Designing a nanobody against a glutaredoxin-like protein from Saccharomycetales

Target, the glutaredoxin-like protein: MRISQYLLKSVTFYTRPQCGLCGTAKTNLMAAGKTVPFDYKEVNIDEPENKEFYDLYAFDVPVMKFEDGSSEKIVMHRITTEQAIETLNSL

Starting nanobody (numbered sequentially along the chain, not by an antibody scheme): QVQLQESGGGLVQAGSSLRLACAATGSIVHFKRAGWYRQAPGKQRGMVAIILSGGETEYADSVKGRFTISRDNAKNTVYLQMNSLKPEDTATYYCHAFIFDGGEIGNRAKEYWGQGTQVTVSS

Structure prediction before any mutation:
Amino acid sequence: MRISQYLLKSVTFYTRPQCGLCGTAKTNLMAAGKTVPFDYKEVNIDEPENKEFYDLYAFDVPVMKFEDGSSEKIVMHRITTEQAIETLNSL
Amino acid sequence: QVQLQESGGGLVQAGSSLRLACAATGSIVHFKRAGWYRQAPGKQRGMVAIILSGGETEYADSVKGRFTISRDNAKNTVYLQMNSLKPEDTATYYCHAFIFDGGEIGNRAKEYWGQGTQVTVSS
Repeated sequence: MRISQYLLKSVTFYTRPQCGLCGTAKTNLMAAGKTVPFDYKEVNIDEPENKEFYDLYAFDVPVMKFEDGSSEKIVMHRITTEQAIETLNSL
Repeated sequence: QVQLQESGGGLVQAGSSLRLACAATGSIVHFKRAGWYRQAPGKQRGMVAIILSGGETEYADSVKGRFTISRDNAKNTVYLQMNSLKPEDTATYYCHAFIFDGGEIGNRAKEYWGQGTQVTVSS
């Protein structure tokens, strides 16, 4: 169920092909969505149109940006399902 | 309320040096990563230099050997020493940082951008 405040919790997952940490992080993040719903967005930073995000995040993928329209938190590299739930709730 | 504040920009002649500073203000901070990005009119913003929490650095090819990034943790400040400036270095220079959230050490951070400082290099 989405938040009733006209703003949605969202997580943007910045990733790249052949990223050893990205699969596990995504799995754990999606499991958290069963407890605290969010809109999921994925950005492949190696695509030419995403060069700005490559320049920012290439050394830290996966980068997970949690937002609710007024707040943001960033988690990098690894995340557990419990940390994702806590981060979503701290927004 | 952390804010990044750039200083040190200006108008200089080719071959000159400038030193940019980016100070984190508001509270005690621990940089996870900091860097300088620049944007010239009509171009995308691009990486110039970054410094990681462990001190490792990375530079754009166009500035290697001329620019040096450094950090003073006691002052919460990141510097860009720019030597042998060229007209092609003309841009707005932005400080960017990931700062550990609430002083925590780990993988959670907030992203900050400075307001930008203009560097103009005339021939």

Every structure and binding outcome here comes from computation, not experiment.

1. Note that A109V is expected to strengthen the complex with the target greatly. Ala109, in the binder's CDR3 loop, forms a backbone-to-backbone hydrogen bond with target Ile74. Valine keeps that bond and also rests its branched side chain against target Ile74 and Met76. Nearby, binder Phe98 loses contact with target Ile74, and binder Glu111 with target Tyr57, but covering this hydrophobic patch more fully appears to outweigh those losses. The variant becomes the current lead.

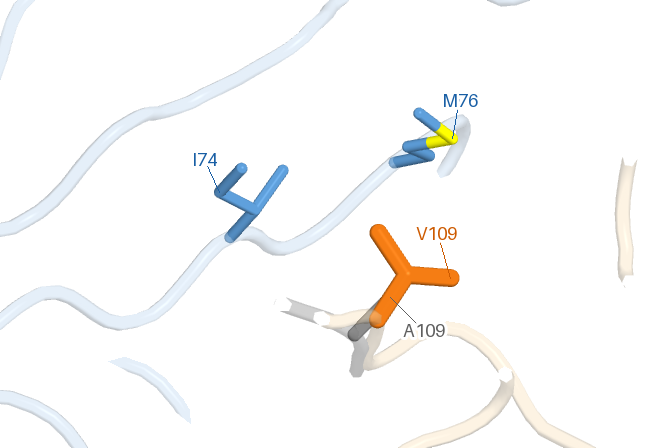
A109V is shown with the old side chain in gray, the new one in orange, and target Ile74 and Met76 in blue. Throughout, dashed lines are the polar contacts of just the one model drawn; a bond that most other predictions lack is treated as absent in the text.

2. Per the model, K32Q probably impairs recognition of the target. In the current lead, Lys32 of CDR1 forms a salt bridge with target Asp60 and lies against target Met76. Glutamine offers a neutral hydrogen bond to the aspartate and gives up the methionine contact. Losing both charge pairing and nonpolar packing is the likely cost, and lysine stays.

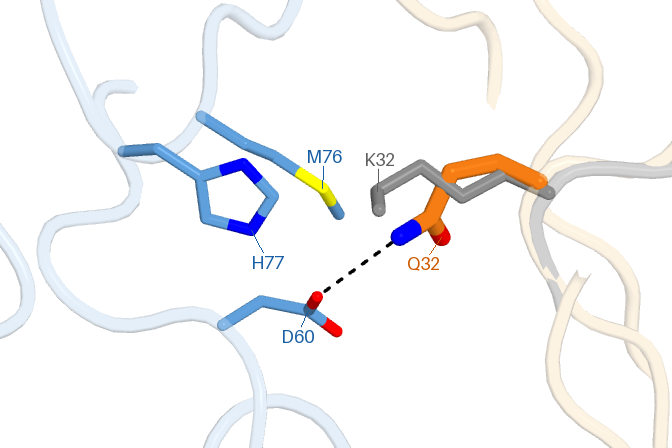
K32Q is shown with target Asp60, Met76 and His77.

3. Our model suggests that R33L severely hinders recognition of the target. Arg33, also in CDR1, donates a hydrogen bond to the backbone of target Leu56 and forms a salt bridge with target Asp60. A leucine side chain can do neither, which may explain the result, although the variant cannot be placed reliably on the target and its contacts are unknown. The current lead stands.

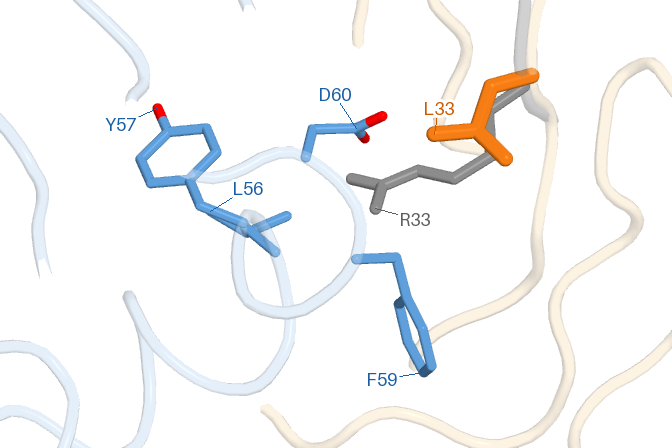
R33L is overlaid on the earlier design's pose, beside target Leu56, Tyr57, Phe59 and Asp60.

4. The R108G variant is predicted to leave this binder much less able to bind the target. Arg108 in CDR3 only grazes target Ile74, Val75, Gln83 and Glu86, so its own contacts explain little. With glycine, however, neighboring binder Asn107 loses its packing against target Val75 and trades its backbone pairing with target Met76 for a different hydrogen bond. Glycine's flexibility may loosen this stretch of the loop. The mutation is dropped.

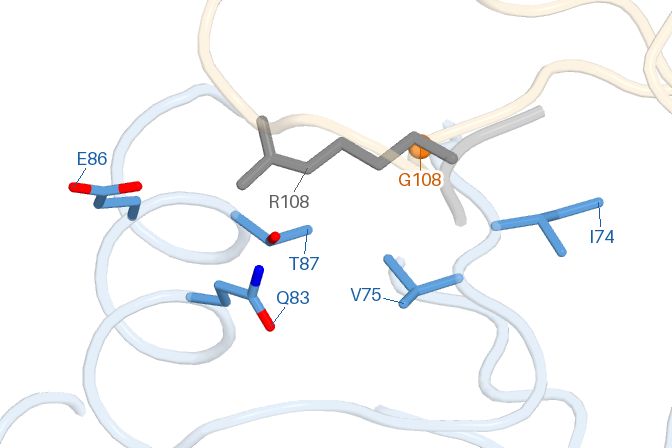
R108G is shown with target Ile74, Val75, Gln83, Glu86 and Thr87.

5. The computed binding call for R108P is a large loss. Proline sits against target Lys73 and Val75, making firmer contact than the arginine does. Yet binder Asn107 loses its hydrogen bonds to the backbones of target Met76 and Arg78, and binder Lys32 loses its salt bridge. Proline restricts the backbone where glycine frees it, but both disturb Asn107, suggesting that loop geometry matters more here than added packing. Arginine remains.

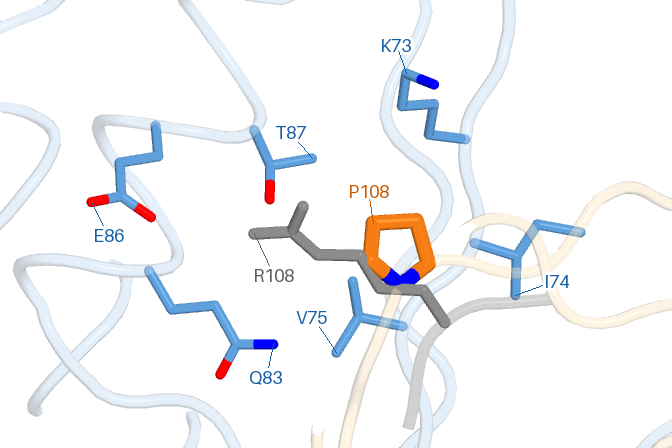
R108P is shown with target residues including Lys73, Val75 and Gln83.

6. Note that R33Q is expected to weaken the complex greatly. Glutamine could in principle replace the hydrogen bond from binder Arg33 to target Leu56, but it is shorter and has no charge to pair with target Asp60. No dependable bound arrangement emerges for this variant. Taken with the leucine result, this suggests that polarity alone is insufficient, and the current lead is unchanged.

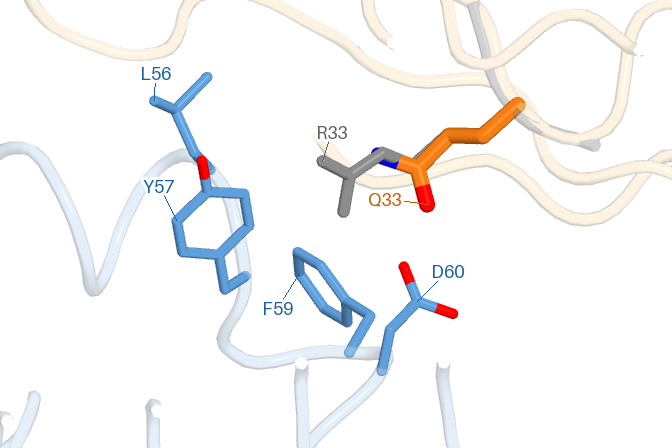
R33Q is overlaid on the earlier design's pose, beside target Leu56, Tyr57, Phe59 and Asp60.

7. Per the model, R33K probably enhances recognition of the target. Lysine preserves both the hydrogen bond to the backbone of target Leu56 and the salt bridge with target Asp60, supporting the idea that this position needs a positive charge. Its advantage over arginine may be indirect: binder Lys32 exchanges packing against target Met76 for a hydrogen bond to target His77, and binder Glu111 regains its hydrogen bond to target Tyr57. R33K joins A109V in the current lead.

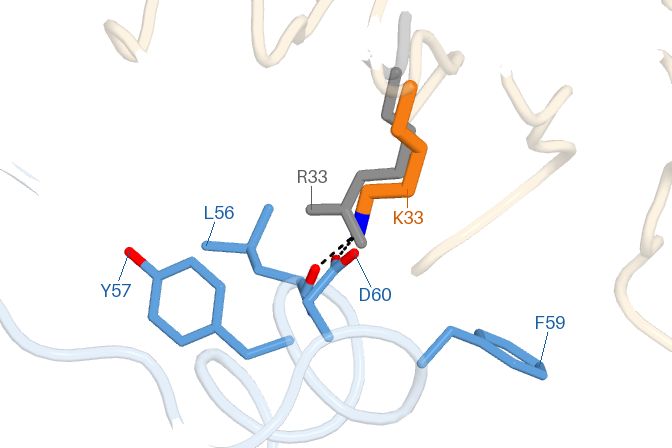
R33K is shown with target Leu56, Tyr57, Phe59 and Asp60.

8. Our model suggests that N107D strongly hinders recognition of the target. Aspartate has nearly the shape of asparagine and keeps this CDR3 position's backbone pairing with target Met76. The only contact lost is between binder Lys32 and target His77, so the contacts do not readily explain a drop this large. Stripping water from a new negative charge is one possible cost. Asparagine is retained.

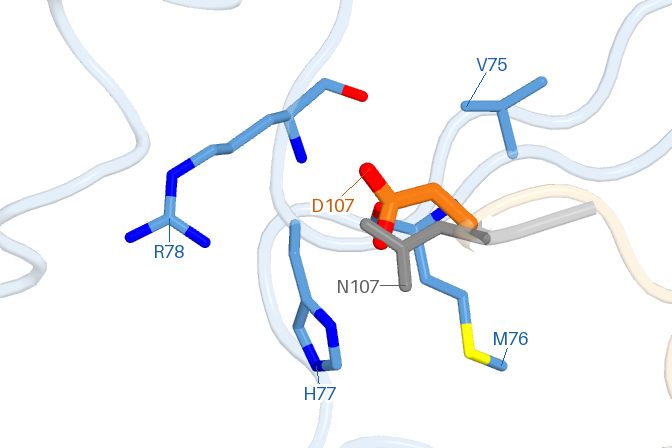
N107D is shown with target Val75, Met76, His77 and Arg78.

9. The E111Y variant is predicted to leave the binder far less able to bind the target. Glu111 in CDR3 hydrogen-bonds to target Tyr57 and forms a salt bridge with target Lys65, despite lying near the like-charged target Glu72. Tyrosine removes the charge and adds a bulky ring. Either could be responsible, and the modelled complex is too uncertain to distinguish them. The variant is set aside.

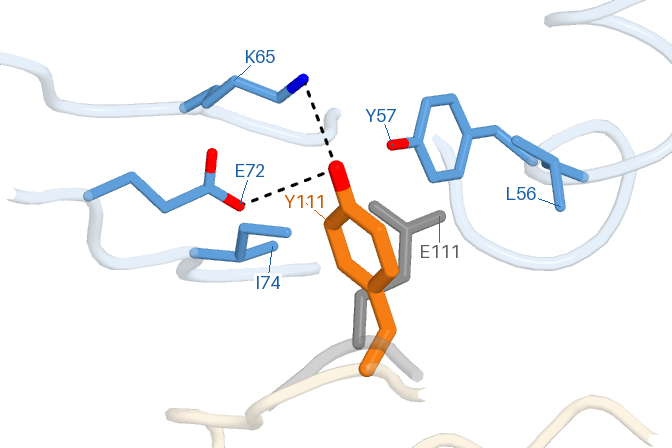
E111Y is shown with target residues including Tyr57, Lys65 and Glu72.

10. The computed binding call for K32Y+L52F+I105P+R108E is a large gain. Binder Tyr32 gives up lysine's salt bridge, but hydrogen-bonds to target Asp60 and His77 and lays its ring against both and against target Met76. In CDR2, Phe52 reaches target Phe59, where leucine makes no lasting contact. In CDR3, Glu108 replaces arginine's glancing contacts with a hydrogen bond to target Gln83, while neither isoleucine nor proline at 105 engages the target consistently. Added aromatic packing and hydrogen bonding plausibly help, but no single mutation can take the credit. All four enter the current lead.

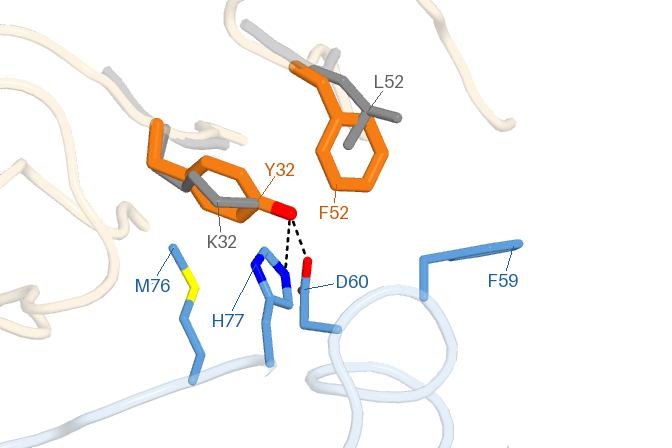
K32Y and L52F are shown with target Phe59, Asp60, Met76 and His77.

11. Note that E108D is expected to weaken the complex sharply. Aspartate retains both the negative charge and the hydrogen bond to target Gln83, and binder Asn107 even gains a hydrogen bond to the backbone of target Met76. The contacts therefore leave the loss unexplained, though a shorter side chain might reach the same partner only with some strain. Glutamate stays.

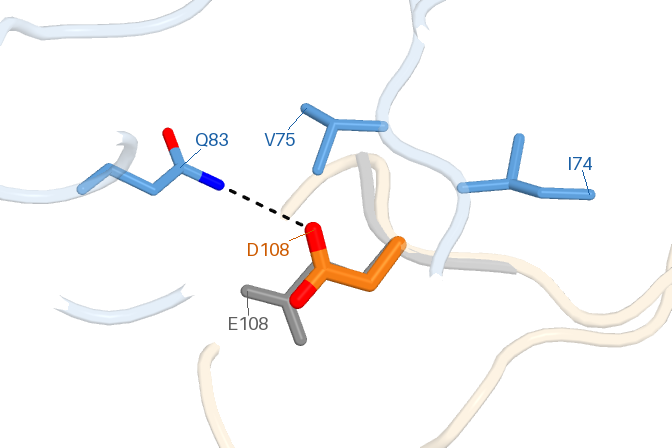
E108D is shown with target Ile74, Val75 and Gln83.

12. Per the model, E108A probably impairs recognition of the target severely. Alanine loses the hydrogen bond to target Gln83 and merely brushes target Ile74 and Val75. Binder Asn107 also loses its backbone pairing with target Met76, as it does beside glycine or proline. New contacts elsewhere, including a salt bridge from binder Asp101 to target Lys73, apparently cannot compensate. The current lead is kept.

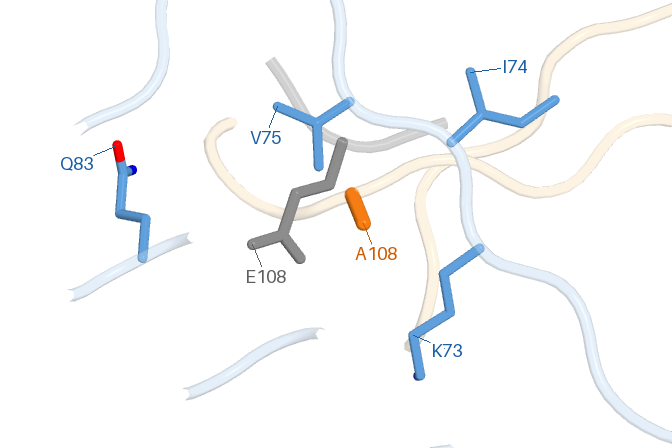
E108A is shown with target Lys73, Ile74, Val75 and Gln83.

13. Our model suggests that E58L+F98R+D101Q+E108L greatly hinders recognition of the target. Leu58 in CDR2 touches target Phe59, as glutamate does. Arg98 in CDR3 keeps phenylalanine's packing against target Tyr57 and Met76, adding a salt bridge with target Asp60 and a hydrogen bond to the backbone of target Leu56. However, binder Gln101 loses a faint contact with target Lys73, and binder Leu108 cannot hydrogen-bond to target Gln83. The binder also shifts, separating its Tyr32 from target His77 and its Phe52 from target Phe59. The loss cannot be assigned to one mutation, and none is carried forward.

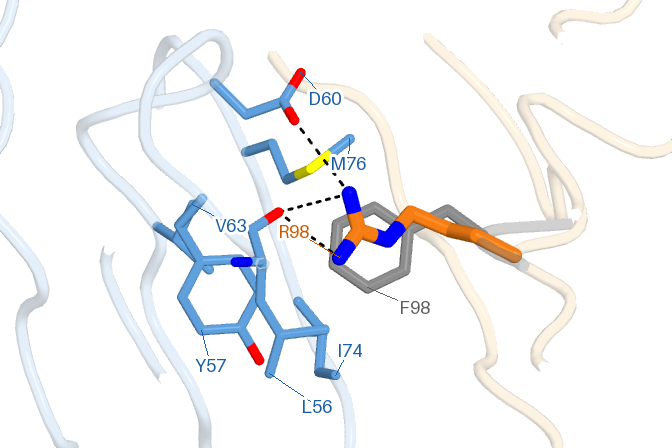
F98R is shown with target residues including Leu56, Tyr57, Asp60 and Met76.

14. The E58R variant is predicted to leave the binder about as able to bind the target as before. Glutamate and arginine at this CDR2 position both lean against target Phe59, and no other contact changes. Tolerance of a charge reversal suggests that the contact uses the nonpolar stem of the side chain. With no clear gain, the current lead keeps glutamate.

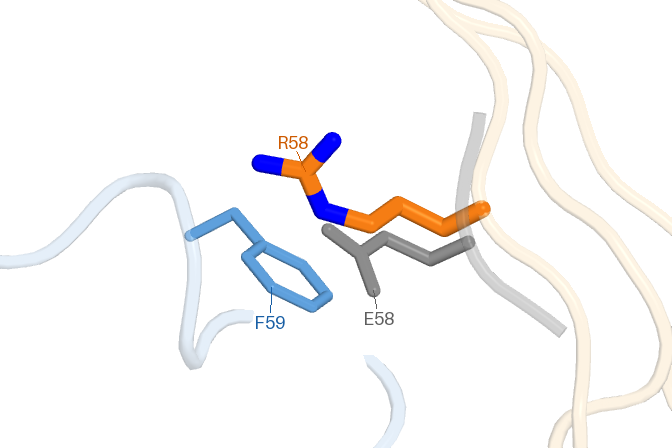
E58R is shown with target Phe59.

15. The computed binding call for E111I is a large loss. Isoleucine makes no persistent contact with the target, forfeiting glutamate's salt bridge with target Lys65 and its hydrogen bond and packing with target Tyr57. Hydrogen bonds from binder Tyr32 to target His77 and from binder Glu108 to target Gln83 also disappear. As with E111Y, the carboxylate seems worth more than any relief from repulsion by target Glu72, and it is retained.

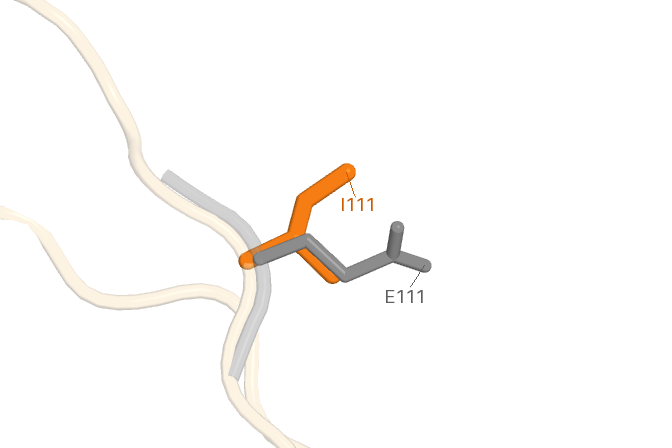
E111I is shown with the old binder overlaid on the new pose and no target residue near enough to draw.

16. Note that Y32E is expected to weaken the complex greatly. Glutamate still touches target Met76, but loses tyrosine's hydrogen bonds and packing with target Asp60 and His77. It also brings a negative charge toward that aspartate. Together with K32Q, this suggests that the site prefers a broad ring with a hydrogen-bond donor, or a complementary charge, to a smaller neutral or acidic side chain. Tyrosine stays.

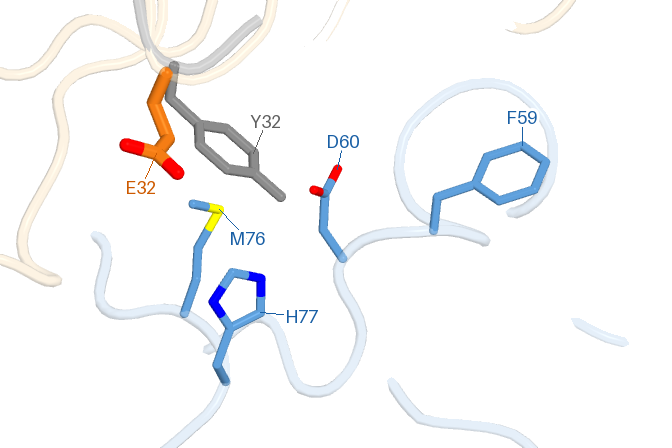
Y32E is shown with target Phe59, Asp60, Met76 and His77.

17. Per the model, K110Y probably impairs recognition of the target. Lys110 in CDR3 sits near target Lys73, an apparently unfavorable meeting of positive charges. Tyrosine replaces this with packing against the same residue, which also gains a salt bridge with binder Asp101. These changes look helpful and do not account for the result, a reminder that removing an apparent repulsion need not improve a design. The mutation is not adopted.

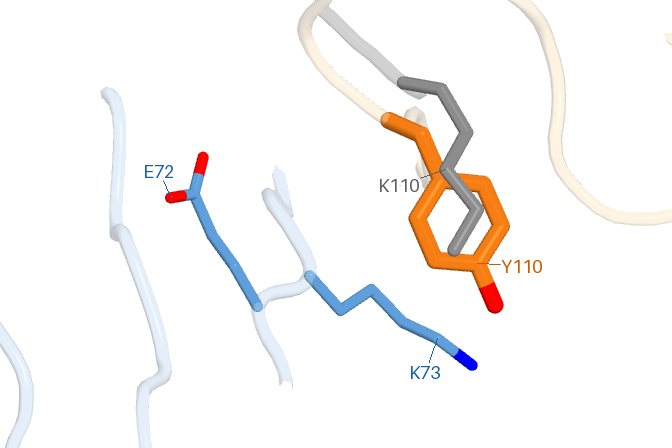
K110Y is shown with target Glu72 and Lys73.

18. Our model suggests that Y32V+N107V+K110N+E111I severely hinders recognition of the target. In the current lead, binder Tyr32 hydrogen-bonds to target Asp60 and His77, binder Asn107 to target Met76, Arg78 and Gln83, and binder Glu111 to target Tyr57. All three side chains become nonpolar, while binder Asn110 removes the charge near target Lys73. The variant has no trustworthy placement, so the effects cannot be separated, although E111I is already very costly alone. The current lead stands.

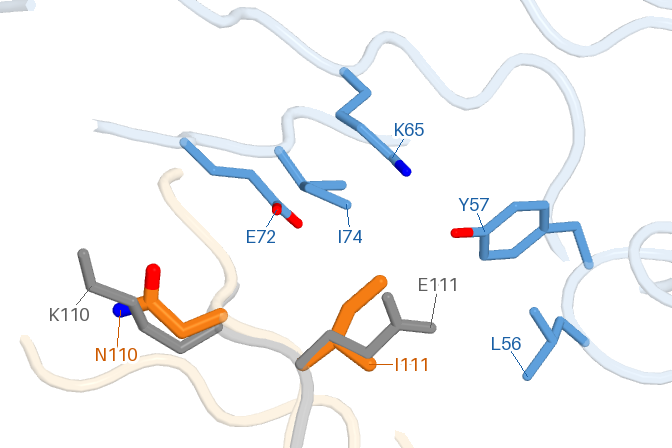
E111I and K110N are shown with target residues including Tyr57, Lys65 and Glu72.

19. The N107Q variant is predicted to leave the binder much less able to bind the target. Glutamine keeps the backbone pairing with target Met76 but loses asparagine's hydrogen bonds to target Gln83 and the backbone of target Arg78. Binder Glu108 also lets go of target Gln83. The extra methylene probably carries the amide out of position, and with N107D this implies that both length and neutrality matter. Asparagine is kept.

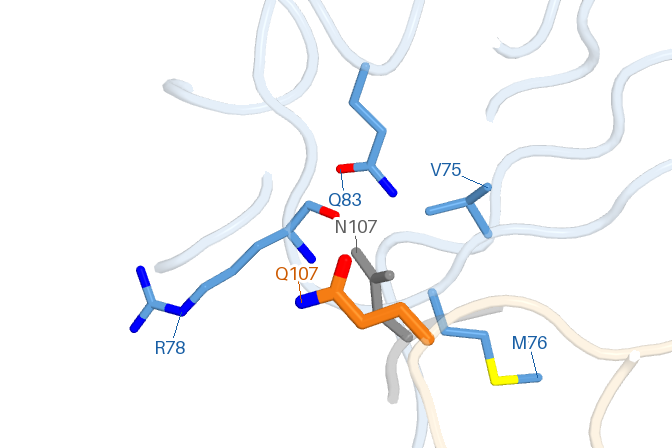
N107Q is shown with target Val75, Met76, Arg78 and Gln83.

The best design overall is variant 10, which carries K32Y+R33K+L52F+I105P+R108E+A109V. It is predicted to bind far better than the starting nanobody, and its interface is modelled with confidence.

Final sequence: QVQLQESGGGLVQAGSSLRLACAATGSIVHFYKAGWYRQAPGKQRGMVAIIFSGGETEYADSVKGRFTISRDNAKNTVYLQMNSLKPEDTATYYCHAFIFDGGEPGNEVKEYWGQGTQVTVSS

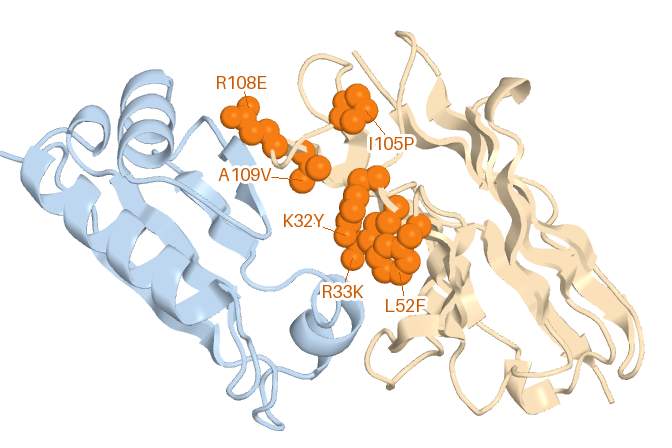
The whole final complex is shown with the target in pale blue, the binder in pale orange, and side chains that differ from the start as orange spheres.

Against this target, the predictions favor a CDR3 whose backbone pairs with target Met76 and Ile74 through binder positions 107 and 109. They favor asparagine at 107 and the compact hydrophobic side chain of valine at 109. Between these, a long polar residue fares best, with glutamate reaching target Gln83, whereas glycine, proline, alanine and aspartate are all costly. Binder position 111 calls for glutamate to engage target Lys65 and Tyr57.

Around target Asp60, the predictions favor a positive charge at binder position 33, lysine ahead of arginine. The best design also places tyrosine at 32 against target Asp60, Met76 and His77, and phenylalanine at 52 against target Phe59, although their gain comes as part of a group. Binder Tyr37, Met47, His96, Phe98 and Trp113 supply further packing across target Asp55, Leu56, Tyr57 and Met76, but none is varied alone. Binder position 58 tolerates either charge.

The predictions argue against giving the binder a neutral residue at 33, an acid at 32, a longer or acidic side chain at 107, tyrosine at 110, or a bulky uncharged residue at 111. They favor added packing that leaves the backbone pairing and the salt bridges at binder positions 33 and 111 intact.